Target: methyltransferase type 11 domain-containing protein, possibly a single domain of it: MSQQLSLLEETPEPLLRLDLGCGPNPRTGFEGVDERNFPGVTHVVDLRKPWPWKDSTVSEAHCSHFIEHLEALERVHFVNELHRVLVPGGSCFCVTPHWSSCRAYGDLTHKWPPVSEFWFYYLDAEWRKVNAPHNDFYKCDFAVTGSFNLHPLIATRNLEYQQHAVTFWKEATPDIVFTLVKR

Starting minibinder: MSDNENYRIIDSLIHDPNGNLIDADQTEIRDGLIWVRLIDPDGSKRWVPLADLIDEGFTVQLVFEPKR

The two are predicted to dock like this:
């Protein structure tokens, strides 16, 4: 009895997996989202506007080479809406050119500023409360884990060299990767 | 390991040219070069120079988190 009732109660509406700003090549296993109706896009959405998905209906998102095309305050809208639609503990995997890479500056459709790892502090509600209380336009609270994708010439060196390179040298990491986990 | 004021390195990951995460459990310095011990799907372990993997198109990621 309880297991049958639990099955009915434990089969909620399927959670969404969204590829945000996917362009013509949505990630396999994800529903493609783009403002342009490319083949494979299943949600034709302008992500700078209110998002059409309900609260806590998305289990996982991907966002590859899209964030850099948003104006600074449009990124605030993006992370606020992303937080709203993710389930608790849901995540978004993101990739964008690193602020120290030439790739951040060559494409004139990129907006200011290039993404830096210091932005991740602003996505933490407790950090903002103490260190940036005027940033009350953020409504999100994420745990953030980042990754530096090391340039091949840096990747063959020891860890101390690698850490020094990503801290002080341009092109040590062409992209920055980060995962936002909803708290 | 030296820390940066803005983040802490918490892991180092290796991916093959197809983007698959490589199972490795140890690193070692030999003659100033990094060697990694790979774990094959059958559970066997082998030491390889990291530079050889990079030459074959493997990539390295440094995983980090903000300091709280």
């Amino acid at each position: 009895m309880s297991q049958q009732l639990s099955l009915l109660e434990e089969t909620p509406e399927p959670l969404l997996r969204l590829d945000l700003g996917c362009g013509p090549n949505p990630r396999t296993g994800f529903e493609g989202v783009d403002e342009r109706n490319f083949p494979g896009v299943t949600h034709v959405v302008d992500l700078r506007k209110p998002w059409p998905w309900k609260d806590s209906t998305v289990s996982e998102a991907h966002c590859s080479h899209f964030i850099e095309h948003l104006e600074a305050l449009e990124r605030v809208h993006f992370v606020n809406e992303l937080h709203r639609v993710l389930v608790p503990g849901g995540s978004c995997f993101c990739v964008t050119p690193h602020w120290s890479s030439c790739r951040a500056y060559g494409d004139l459709t990129h907006k200011w500023p290039p993404v830096s790892e210091f932005w991740f502090y602003y996505l933490d509600a407790e950090w903002r409360k103490v260190n940036a209380p005027h940033n009350d336009f953020y409504k999100c609270d994420f745990a953030v884990t980042g990754s530096f994708n090391l340039h091949p010439l840096i990747a063959t060196r020891n860890l101390e060299y690698q850490q020094h390179a990503v801290t002080f040298w341009k092109e040590a990491t062409p992209d920055i990767v980060f995962t936002l986990v909803k708290r | 390991m030296s820390d940066n004021e803005n983040y802490r390195i918490i892991d180092s990951l290796i991916h093959d040219p197809n983007g698959n995460l490589i199972d490795a459990d140890q690193t070692e310095i030999r003659d100033g070069l990094i060697w990694v011990r790979l774990i094959d799907p059958d559970g066997s372990k082998r030491w390889v120079p990291l530079a050889d993997l990079i030459d074959e198109g493997f990539t390295v990621q440094l995983v980090f988190e903000p300091k709280r």

All structures and effects described here are computed, not measured by experiment.

## L62S and F64V

Is the L62S/F64V binder predicted to retain, exceed or fall short of the starting sequence's binding? It falls far short.

Binder residues Leu62 and Phe64 share a strand that forms backbone hydrogen bonds with the target's Phe148 and Gly146. Leu62 also packs against target Leu150 and Leu159, and Phe64 against Glu117 and Phe120. The variant has no reliable bound structure, perhaps because both replacements remove hydrophobic bulk.

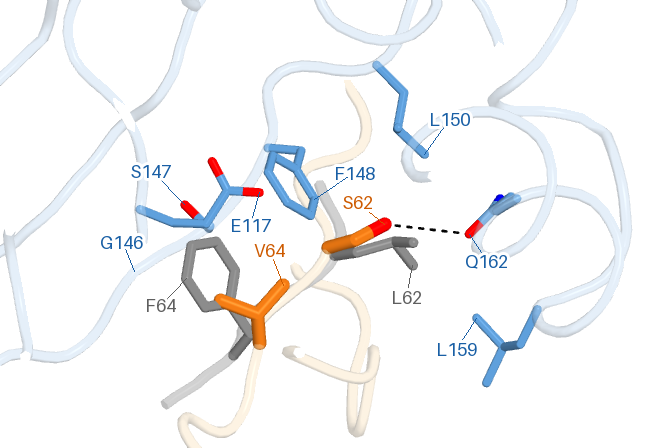
L62S and F64V near target Gly146, Phe148 and Leu150, with old side chains gray, new ones orange and target residues blue. Here and below, any dashes link polar atoms that lie close in one sampled model; the text goes by what most predictions agree on, which may be fewer bonds.

## N6Y and E65I

Would N6Y with E65I make a stronger or weaker candidate? Neither; predicted binding is about equivalent.

In a binder loop, Tyr6 keeps asparagine's contacts with target Phe118 and Tyr121 and adds packing on the latter. Strand residue Glu65 only grazes target Val144, whereas Ile65 rests on Thr145. The extra contact brings no clear gain, so the parent sequence stays.

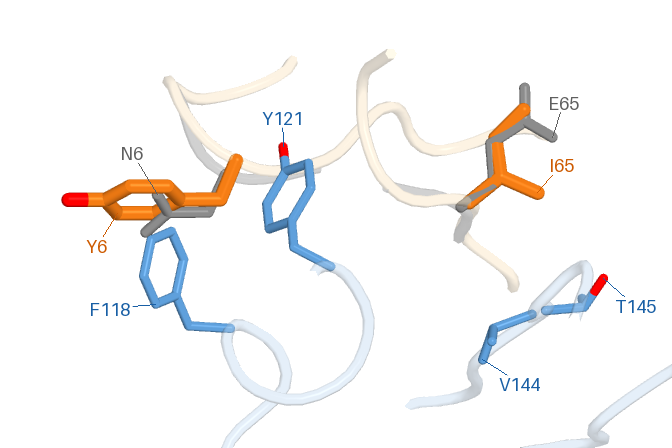
N6Y and E65I with target Phe118, Tyr121, Val144 and Thr145.

## V63S and F64S

How do V63S and F64S affect predicted binding strength? It decreases sharply.

The binder's Val63 only brushes target residues 145–147, but Phe64 lies against Glu117, Phe120 and Phe148. With two serines, no dependable binding arrangement emerges. Losing the aromatic ring is a plausible cause, although serine also favors strands less than valine does.

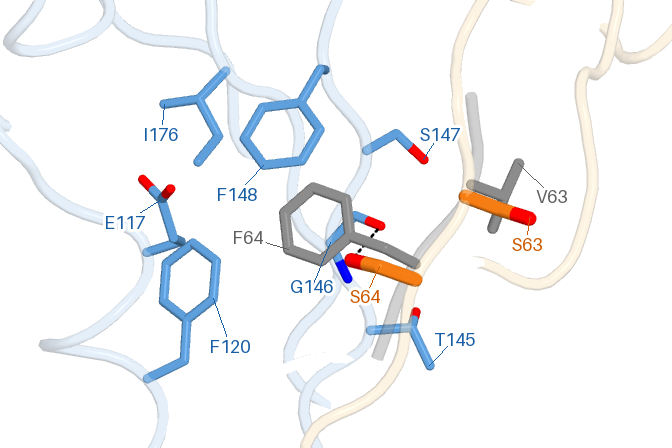
V63S and F64S with target Glu117, Phe120, Gly146 and Phe148.

## I34S and L50V

Does the I34S/L50V variant match, surpass or trail the parent sequence in predicted binding? It surpasses it.

On a binder strand, Ser34 trades isoleucine's packing on target Arg157 and Asn158 for hydrogen bonds to the backbones of Thr156 and Arg157. In the binder's helix, Leu50 hardly reaches target Ala155, while Val50 sits against Thr156. Binder Ile29 and Leu33 also gain contacts, suggesting that smaller side chains let the surfaces settle together. Both mutations carry forward.

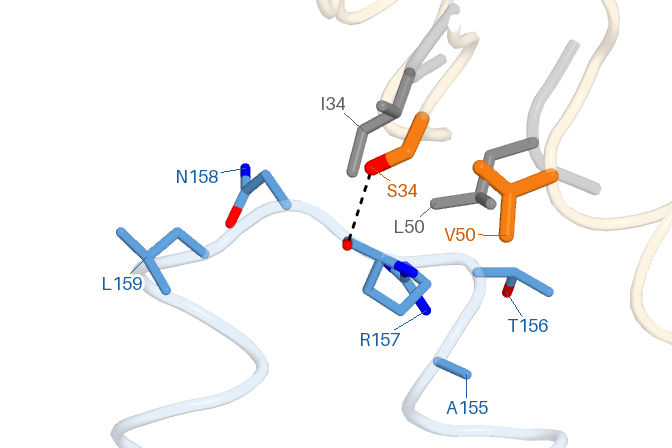
I34S and L50V with target Ala155, Thr156, Arg157 and Asn158.

## V50S and L62V

Would V50S with L62V be expected to bind more strongly or more weakly? Much more weakly, it seems.

Binder Ser50 still touches target Thr156. Val62 keeps the strand pairing but no longer reaches target Gln162, and binder residues 7, 33 and 34 each lose a contact. The two smaller side chains may leave the interface underfilled.

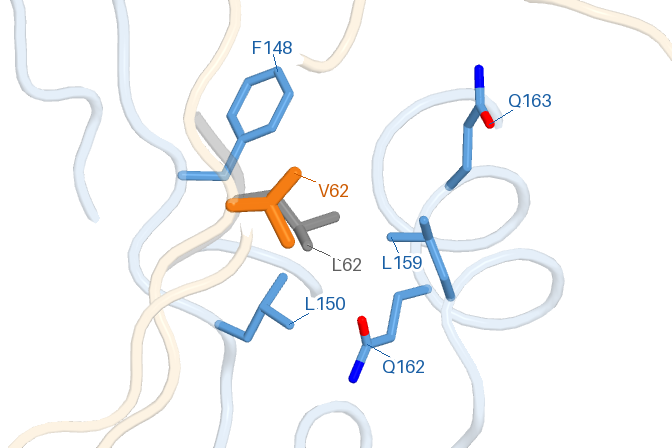
L62V with target Phe148, Leu150, Leu159 and Gln162.

## I54F and V60T

What is the predicted impact of I54F and V60T on binding? A large decrease.

In the binder's helix, Phe54 keeps isoleucine's contacts with target Pro152 and Thr156 but loses Ala155, and binder Val50 and Ala51 lose Thr156. Thr60 preserves valine's contacts, though it brings a hydroxyl to the target's nonpolar Leu150 and Ala155. A displaced helix, a poorly accommodated polar group or both could be responsible.

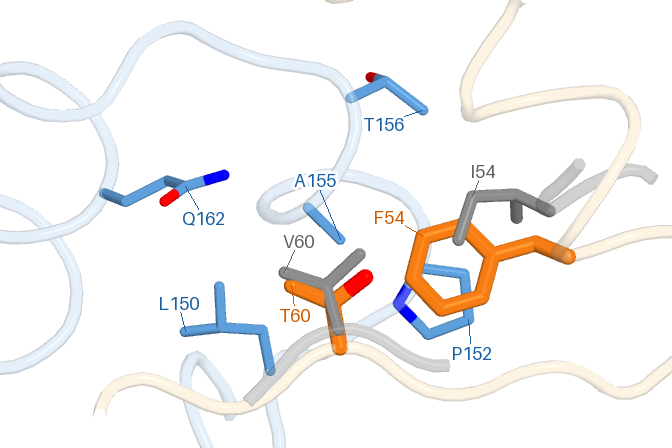
I54F and V60T with target Leu150, Pro152, Ala155 and Thr156.

## V50E and Q61F

Is the V50E/Q61F variant modelled to retain, exceed or fall short of the parent's binding? It falls well short.

Binder Glu50 gives up valine's packing on target Thr156 and merely skims Ala155. On the pairing strand, Phe61 reaches target Val177 but cannot make glutamine's hydrogen bond to Asn149. Binder residues 33 and 34 also lose contacts, and these losses apparently outweigh the new packing.

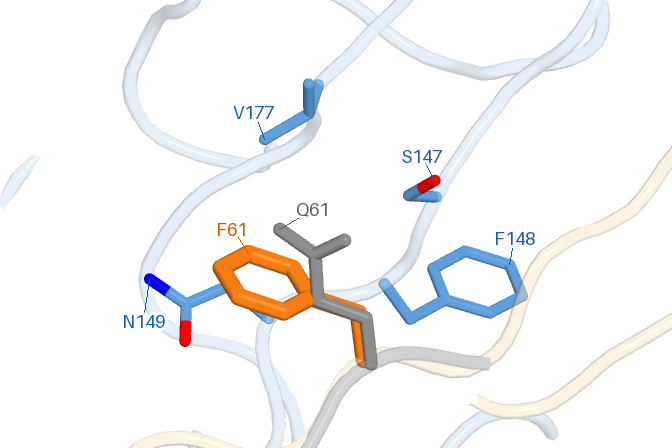
Q61F with target Ser147, Asn149 and Val177.

## Y7F and L33P

Would Y7F with L33P be a stronger or weaker candidate? Weaker, by prediction.

On the binder's first strand, Phe7 lacks tyrosine's hydroxyl and loses the hydrogen bond to target Thr167; it keeps Phe148 and swaps Glu117 for Val166. Pro33 largely gives up leucine's contact with target Thr156 and, lacking a backbone NH, may disturb its own strand.

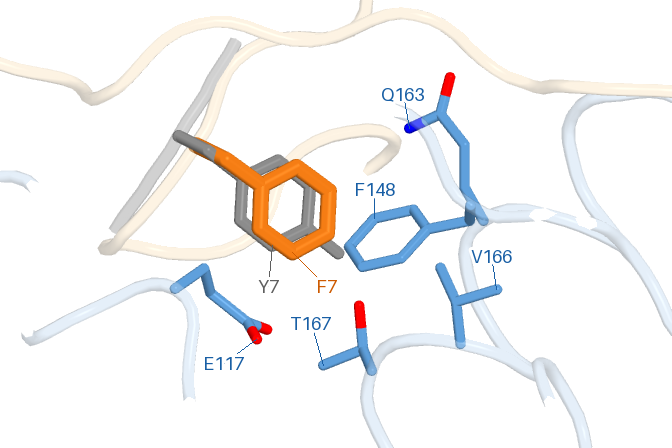
Y7F with target Glu117, Phe148, Val166 and Thr167.

## Y7E and V60Y

How does computed binding strength respond to Y7E and V60Y? It decreases.

Binder Glu7 loses tyrosine's contacts with target Phe148 and Thr167 and places a negative charge beside Glu117, where repulsion is likely. Tyr60 touches the same target residues as valine, Leu150 and Ala155, so its bulk finds no new partner.

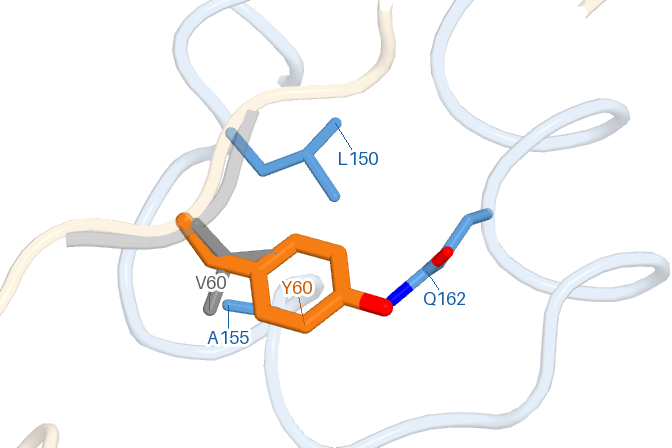
V60Y with target Leu150, Ala155 and Gln162.

## Y7R and P66L

Should the Y7R/P66L variant equal, exceed or fall below the parent's predicted binding? It exceeds it.

Binder Arg7 keeps tyrosine's packing on target Phe148 and hydrogen bond to Thr167, and adds a salt bridge with Glu117. At the end of the pairing strand, Pro66 touches only target Tyr121, whereas Leu66 also reaches Glu117 and Phe120. Complementary charge and broader packing probably outweigh hydrogen bonds lost elsewhere. Both mutations join the parent sequence.

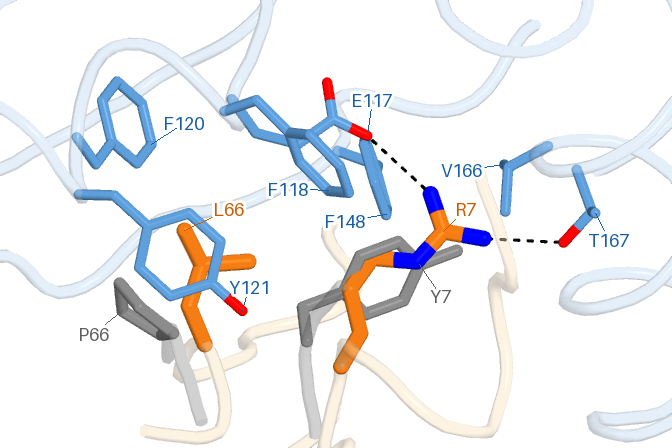
Y7R and P66L with target Glu117, Phe120, Tyr121, Phe148 and Thr167.

## V60W and K67Y

Would V60W with K67Y bind more or less strongly in the model? Far less strongly.

Binder Trp60 retains valine's contacts with target Leu150 and Ala155, and loop residue Tyr67 retains lysine's backbone hydrogen bond to target Tyr121. The contacts do not explain the drop, though tryptophan may fit poorly in valine's place.

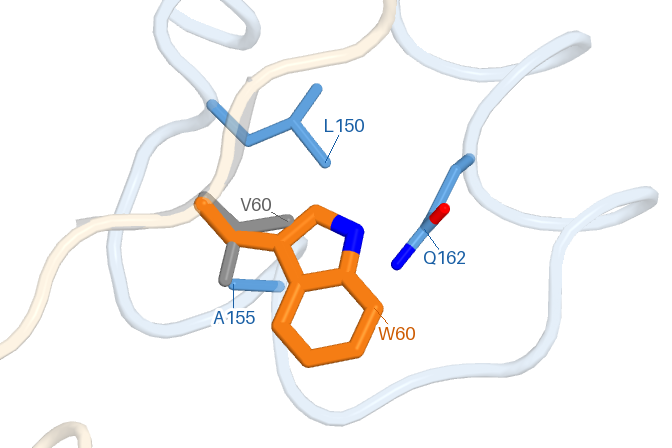
V60W with target Leu150, Ala155 and Gln162.

## N4T and S34H

What do N4T and S34H do to predicted binding strength? They lower it.

The binder's loop residue Asn4 has no stable partner in the parent, and Thr4 only grazes target Gln163 and Thr167. His34 keeps the backbone bond to target Thr156 but loses serine's bond to Arg157. This close approach may suit a small side chain better.

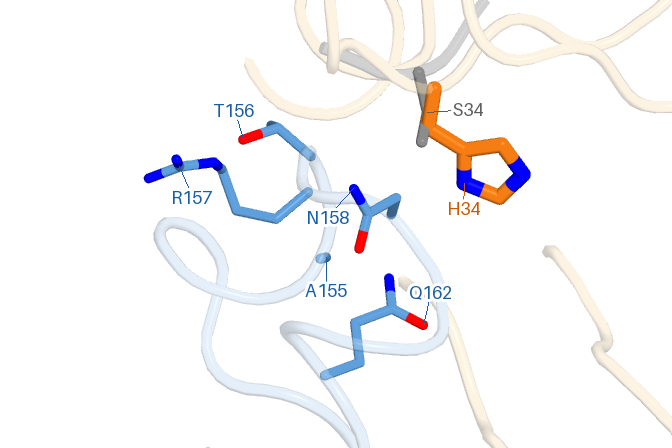
S34H with target Thr156, Arg157 and Asn158.

## R7E and G32V

Is the R7E/G32V variant expected to retain, exceed or fall short of the parent's binding? It falls far short.

Binder Glu7 still touches target Phe148, but loses the Thr167 hydrogen bond and turns the Glu117 salt bridge into a likely repulsion. Val32, like glycine, makes little contact with target Arg157 and Asn158, although it could strain the binder's loop.

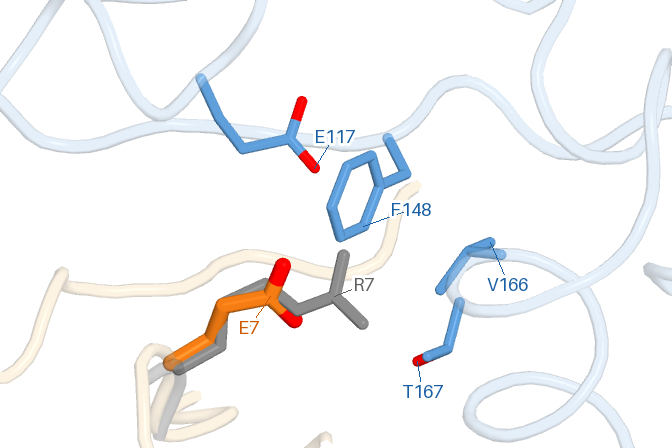
R7E with target Glu117, Phe148 and Thr167.

## L33Y and R68K

Would L33Y with R68K be a stronger or weaker candidate? Neither, it seems; predicted binding hardly changes.

Binder Tyr33 adds target Arg157 to leucine's contact with Thr156. At the binder's tail, Lys68 keeps arginine's salt bridge to target Asp124 and remains near the like-charged Arg183, but loses Glu126. The effects may be small or may cancel, and neither mutation is kept.

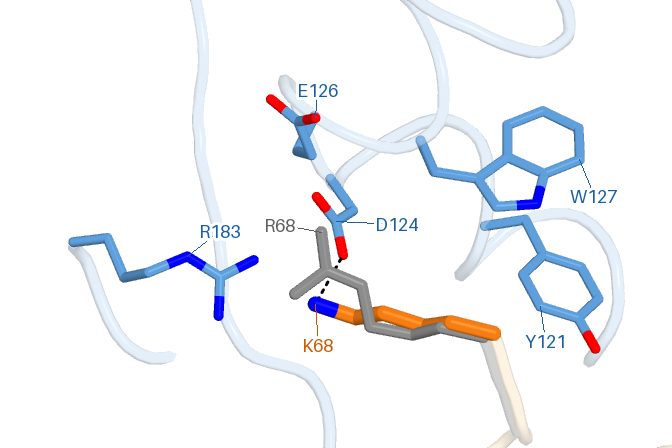
R68K with target Asp124, Glu126 and Arg183.

## R7I and L62F

What impact do R7I and L62F have on modelled binding strength? It drops steeply.

Binder Ile7 keeps target Phe148 but forfeits the Glu117 salt bridge and Thr167 hydrogen bond. Phe62 keeps leucine's partners and adds target Gln163 and Val166. Either this packing fails to repay the polar losses or the ring crowds the site.

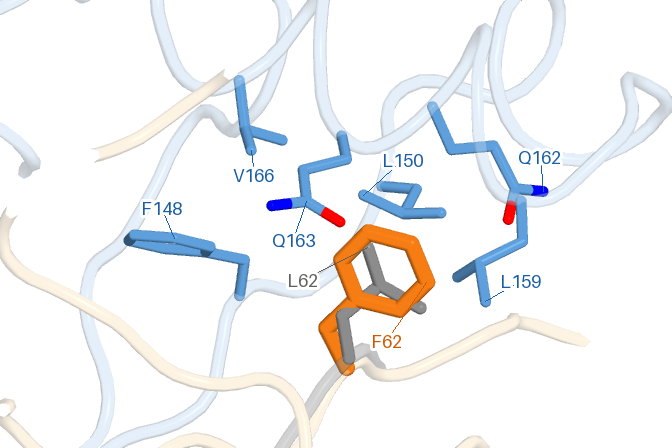
L62F with target Phe148, Leu150, Gln163 and Val166.

## I29T and L33Y

Does the I29T/L33Y variant retain, exceed or fall short of the parent's predicted binding? It exceeds it.

On a binder strand, Thr29 touches target Asn158 as isoleucine does, and its polarity may suit that amide better. Tyr33 again adds target Arg157, while binder Ser34 loses its hydrogen bond there. Since L33Y brings no clear gain alongside R68K, I29T may matter, but neither is tested alone. Both carry forward.

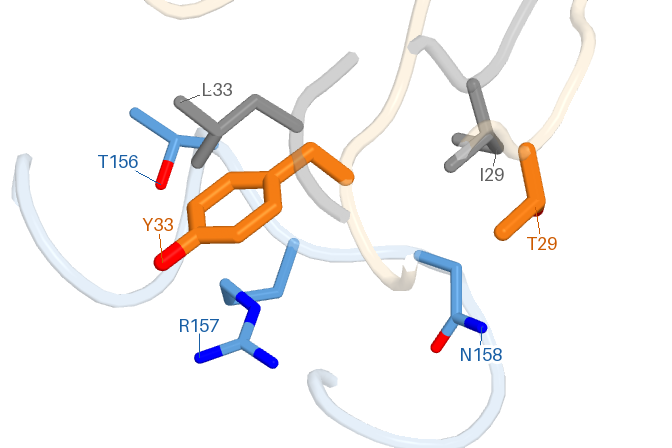
I29T and L33Y with target Thr156, Arg157 and Asn158.

## What this target wants

The best design combines Y7R, I29T, L33Y, I34S, L50V and P66L. Its modelled interface is confident, and its predicted binding far exceeds the starting binder's.

Final sequence: MSDNENRRIIDSLIHDPNGNLIDADQTETRDGYSWVRLIDPDGSKRWVPVADLIDEGFTVQLVFELKR

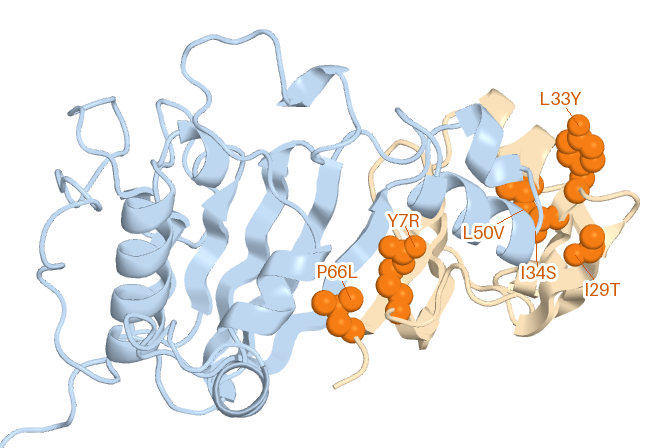
The final complex, with the target pale blue, the binder pale orange and side chains that differ from the start as orange spheres.

The predictions favor a binder strand paired with target Gly146, Phe148 and Leu150, carrying a compact valine at 60, leucine at 62 and aromatic phenylalanine at 64, with polar Gln61 facing target Asn149. Binder position 7 suits arginine, which meets the target's Glu117, Phe148 and Thr167 at once, and position 66 suits leucine against target Phe120 and Tyr121.

Around target residues 152–158, they favor aliphatic Val50 and Ile54 on the binder, with a small Ser34, a polar Thr29 and an aromatic Tyr33. A positive binder residue at 68 pairs with target Asp124.

Because mutations come in pairs, these individual preferences remain inferences. On the binder, the predictions argue against an acidic or purely nonpolar residue at 7, a polar or bulky one at 60, shrinking 62 or 64, polar residues at 50 and proline at 33.